# Shaping a minibinder against a DNA repair methyltransferase

Our starting design is a 63-residue helical minibinder, set against methylated-DNA--protein-cysteine methyltransferase from Betaproteobacteria. All structures here are computed, so read every effect on binding as a prediction rather than a measurement.

Target sequence: MSSALPPLPMTDDSVFTPIPTRWDAVLDLPFGRLGLRCTTERVLALEYLPASTPAQAPASALGREVQAQLQAYCHDPDHRFDLPLDDVGTIFQRRVWALLRAIPRGRTLRYGEAAAQLGSAARAVGQACAANPFAPVVPCHRIVARAGLGGFAHSTDAQGELLRIKRWLLQHEGAMA

Starting design: MTAEEKYDEYMKEFLKKKSDDFSDDDLKDFKDFLNENLSGEDQPTKDYLYRRFEIGLFYMKNL

The binder's third helix makes most of the contact. Its Y48 lies against the target's I19, P20, W23 and E47, its I55 and F58 meet target L162, and its Y59 sits against target C129, A130 and C140. The first helix and following loop reach target F16, I19, R123 and Q127.

Each round makes swaps in the binder and is compared with the reference, the best design so far.

## The third helix and its neighbors

Round 1. What do Y48V and Y59L, both in the third helix, do?

Result: Predicted binding is sharply reduced. The binder's tyrosines had covered the target's W23 and C140 patches; with smaller aliphatic side chains, no reliable placement emerges. Lost ring surface is a plausible cause, at either site or both.

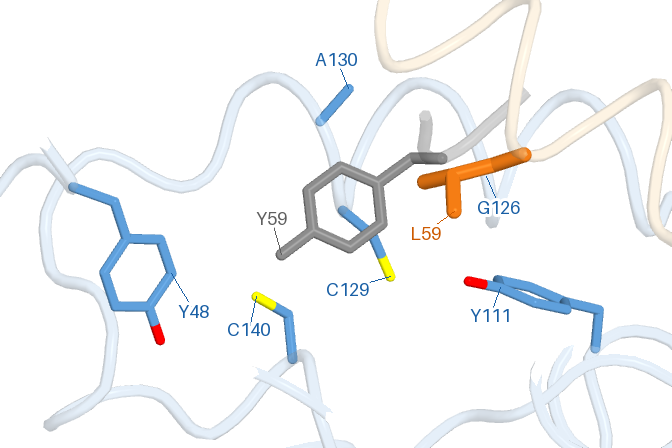
Y59L near target C129, A130 and C140, with the old side chain gray, the new one orange and target residues blue. Here and below, any dashes link polar atoms that lie close in one sampled model; the text counts only contacts that most of the models share.

Round 2. How does L15Y, in the first helix, fare?

Result: It is superior by the score and becomes the reference. Like leucine, the tyrosine rests on target Q127 and makes a backbone hydrogen bond with target R123. The partners are unchanged, though a flat ring may cover Q127 better.

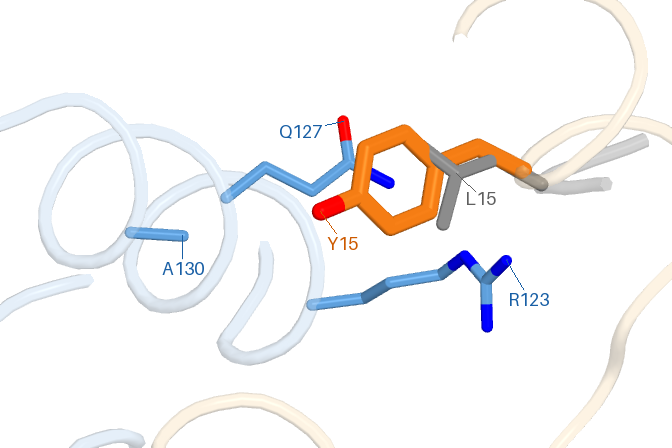
L15Y beside target R123, Q127 and A130.

Round 3. What happens with Y48N and I55Q in the third helix?

Result: The pair is far inferior by the score. Binder Y48 had leaned on target W23 and E47, and I55 on target E47 and L162. Neither amide finds a lasting partner, and the binder sits differently, suggesting that this face needs hydrophobic bulk.

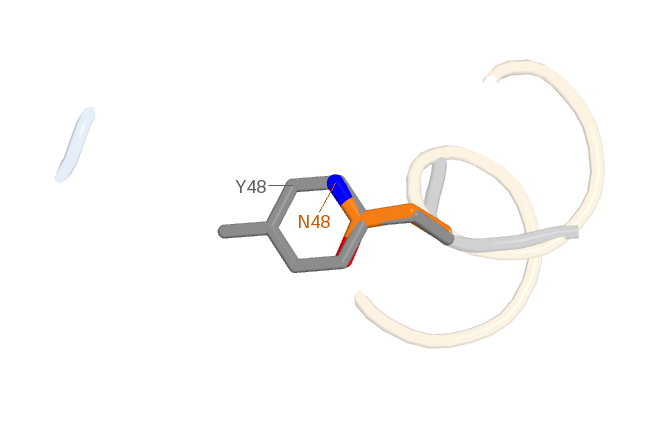
Y48N, with the old binder overlaid on the new pose and no target residue near enough to draw.

Round 4. What about E54L and Y59F, further along that helix?

Result: Predicted binding drops steeply. Binder E54 had a backbone hydrogen bond with target Q159, and Y59 lay against target C129, A130 and C140. The variant has no dependable pose, so its contacts cannot show which swap matters.

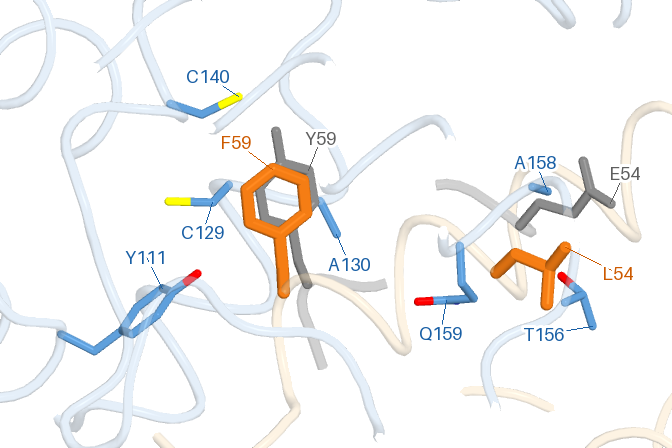
Y59F and E54L with target C129, A130, C140, A158 and Q159.

Round 5. How do L49I, R51M and F58V change the third helix?

Result: Together they greatly reduce predicted binding. Methionine still touches the target's Y48, L49 and P50, but lacks R51's hydrogen bonds to that backbone and its salt bridge to target E161. Valine keeps target L162 and L163 but loses Q159 and K166. Binder position 49 has no stable contact either way. The pose shifts, and binder Y15 leaves its partners.

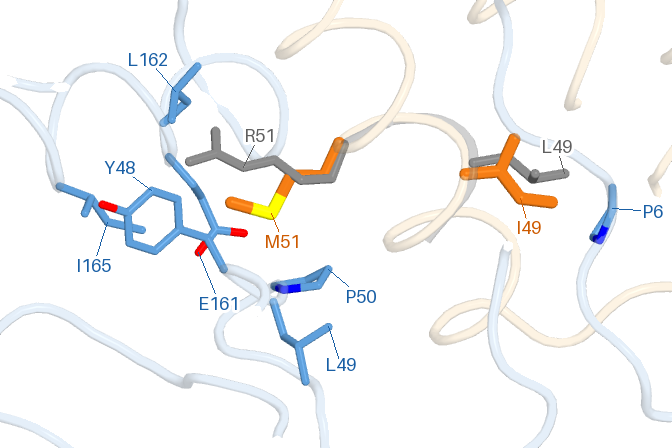
R51M and L49I near target Y48, L49, P50 and E161, with the old binder overlaid on the new pose.

## The first helix, the loops and the C140 patch

Round 6. What comes of Y7F and D8E in the first helix, with Y59F in the third?

Result: Predicted binding is improved, and all three swaps enter the reference. Binder F7, like the tyrosine, stays off the target, while E8 newly grazes target S14 and V15. F59 keeps target C129, A130 and C140, so its predecessor's hydroxyl seems dispensable. No swap can take sole credit, but suspicion for round 4 now leans toward E54L.

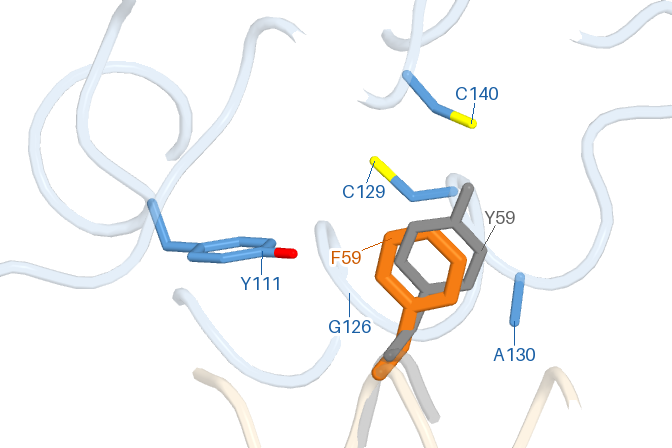
Y59F against target C129, A130 and C140.

Round 7. How does the design respond to K17D in the loop, D24N in the second helix and F59H?

Result: It is much inferior by the score. Binder position 17 loses its backbone hydrogen bond with target R123. N24 removes a negative charge near target D157 but only brushes target F152 and its neighbors. H59 keeps the ring's contacts and adds hydrogen bonds to target Y111. A polar ring may suit this largely nonpolar patch poorly, though the loop swap could also be responsible.

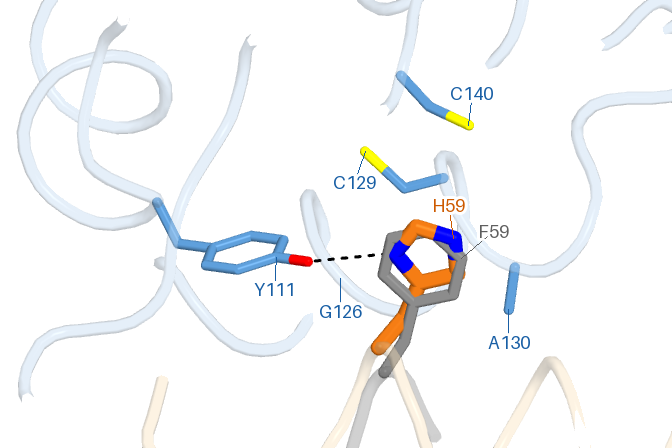
F59H among target Y111, C129, A130 and C140.

Round 8. What does M11L do in the first helix?

Result: Predicted binding is reduced. Neither side chain holds a target contact, so there is no direct explanation. The binder's loop does change its grip on target R123, with K17 and F22 letting go.

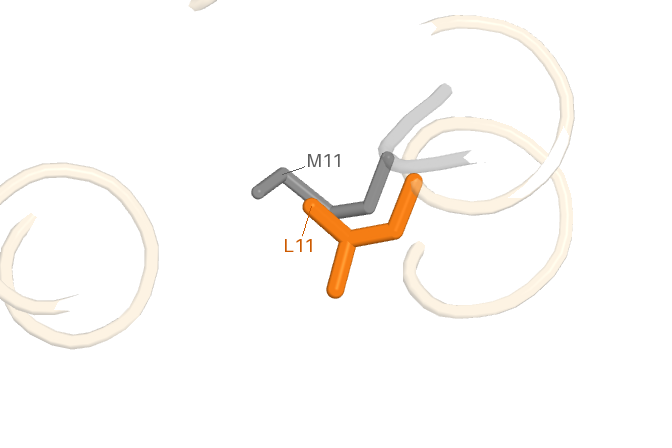
M11L, with no target residue close enough to be drawn.

Round 9. And N62Q, in the binder's tail?

Result: This swap is inferior by the score. Asparagine skimmed target Y111, A145, L149 and F152, whereas the longer glutamine settles on Y111 alone. Binder K17 and F22 again release target R123, which may outweigh the firmer local contact.

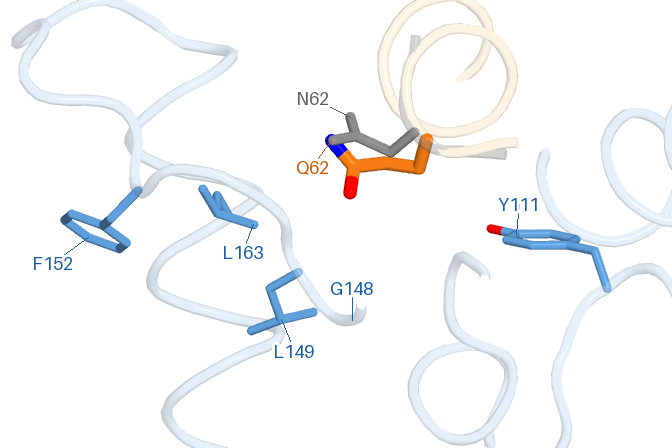
N62Q near target Y111, L149 and F152.

Round 10. What follows from E4R in the first helix, plus L57A and F58Y in the third?

Result: Predicted binding is heavily reduced. Binder R4 still touches target I19 but loses glutamate's hydrogen bond to its backbone, and A57 gives up target Q159. Where F58 rested on target L162, L163 and K166, tyrosine merely grazes L163. The hydroxyl may fit badly there, but the swaps are not separated.

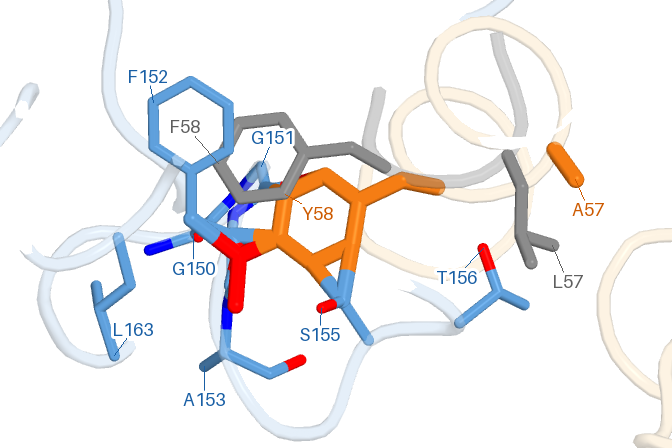
F58Y and L57A near target F152, T156 and L163.

Round 11. How do E8M and Y15R play out in the first helix?

Result: By the score, the variant is far inferior. Methionine loses binder E8's light touch on target S14 and V15. Arginine abandons Y15's partners, target R123 and Q127, and only skims target P9 and D12. Repulsion from R123 could contribute.

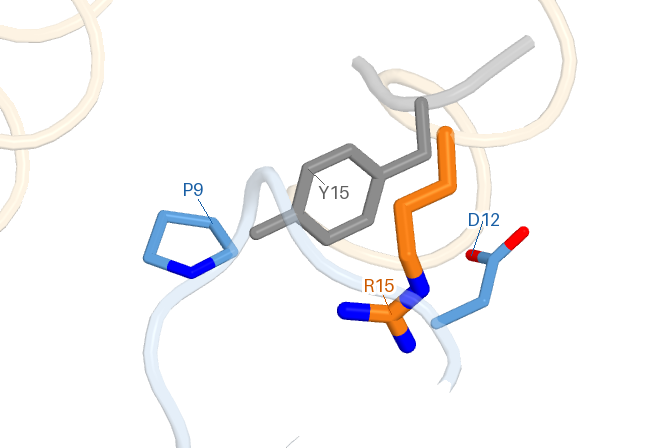
Y15R near target P9 and D12, with the old binder overlaid on the new pose.

## Around the target's F16 and R123

Round 12. What is the effect of E4Q in the first helix and G56V in the third?

Result: The pair improves predicted binding and is carried forward. Binder E4 hydrogen-bonded to the backbone of target I19; glutamine, which can both donate and accept, extends this to F16 and T17. Glycine hardly reached target A130, while valine presses on A130 and F16. Binder E8, M11 and R52 also engage target F16. Enclosing that ring probably helps, though the swaps' shares are unknown.

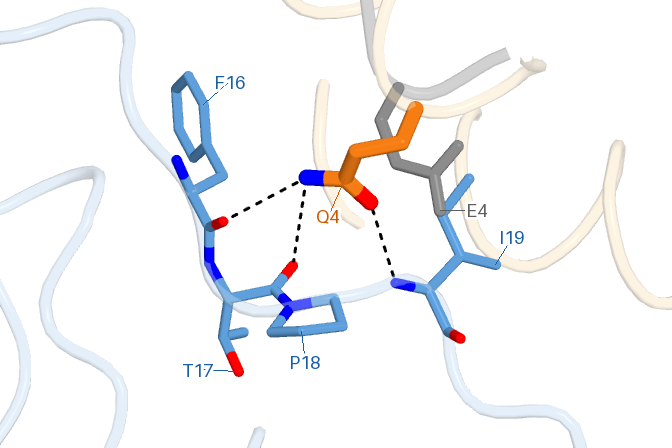
E4Q alongside target F16, T17, P18 and I19.

Round 13. What does F22Y change in the binder's loop?

Result: Predicted binding is essentially unchanged, so F22 stays. Packing against target R123 gives way to a hydrogen bond with it, apparently an even trade.

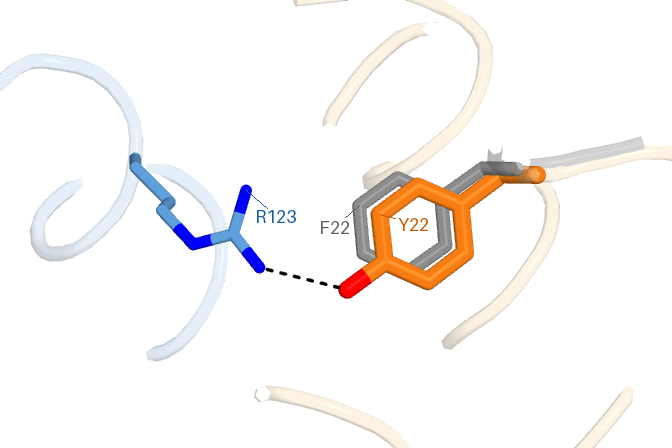
F22Y beside target R123.

Round 14. How does Q4H compare, in the first helix?

Result: The score is about level, and Q4 remains. Histidine keeps the hydrogen bond to target F16's backbone, drops those to T17 and I19, and adds one to S14. Fresh contacts from binder E8 to target S14 and V15 may help compensate.

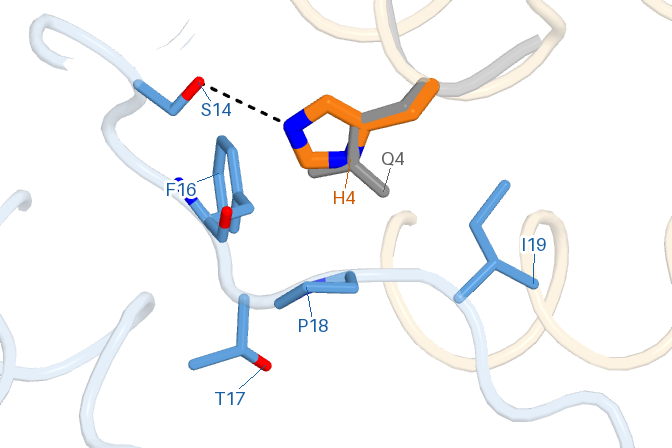
Q4H with target S14, F16, T17 and I19.

Round 15. What about Q4S with Y15W, in the same helix?

Result: Predicted binding is reduced. Serine touches target F16 but loses glutamine's hydrogen bonds to the target backbone, probably for lack of reach. Tryptophan keeps target R123 and Q127 but loses S14. Elsewhere, binder M11 parts from target F16, and binder Y48 from target E47.

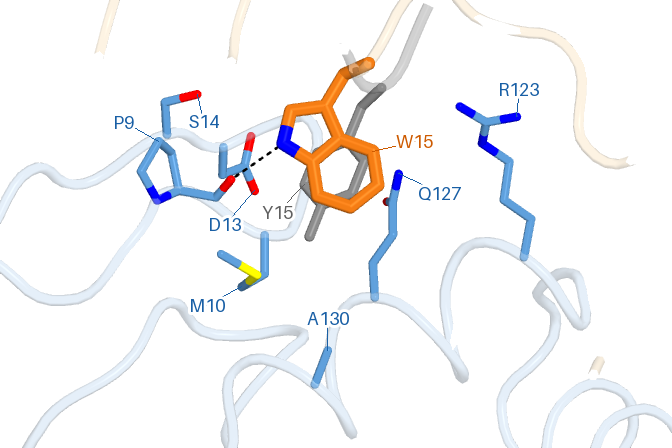
Y15W near target S14, R123 and Q127.

Round 16. What does R52K do in the third helix?

Result: Predicted binding holds roughly steady, and R52 is kept. Both side chains lie against target F16. Lysine exchanges arginine's packing and hydrogen bond at target T17 for a salt bridge with target E47, seemingly of similar worth.

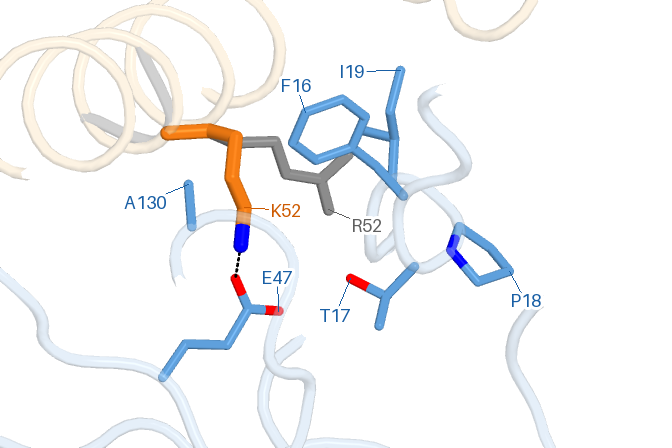
R52K among target F16, T17 and E47.

## The whole interface

The best design comes from round 12 and carries E4Q, Y7F, D8E, L15Y, G56V and Y59F. It is far superior to the start by the score, with a confidently modeled interface.

Final design: MTAQEKFEEYMKEFYKKKSDDFSDDDLKDFKDFLNENLSGEDQPTKDYLYRRFEIVLFFMKNL

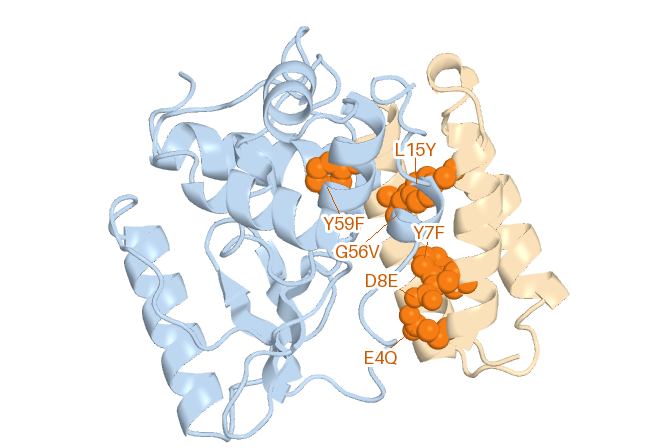
The final complex, with the target pale blue, the binder pale orange and side chains that differ from the start as orange spheres.

The predictions favor a third helix with a largely hydrophobic face: binder Y48 on target I19, P20 and W23, I55 and F58 on target L162, and phenylalanine or tyrosine at binder position 59 on target C129, A130 and C140. At its polar edge, binder R51 pairs with target E161, and E54 meets target Q159.

They also favor surrounding target F16 with binder F7, M11 and V56, with arginine or lysine at binder position 52. Binder position 4 suits a polar side chain that reaches the target backbone, such as glutamine or histidine. Binder Y15 covers target Q127, while the following loop, with either ring at position 22, holds target R123.

The predictions disfavor shrinking the third helix's anchors or making them polar, removing the charges at binder positions 51 and 54, and placing arginine at position 15, although each warning comes from combined swaps. Even mild changes such as M11L and N62Q deserve caution, since both coincide with a rearranged grip on target R123.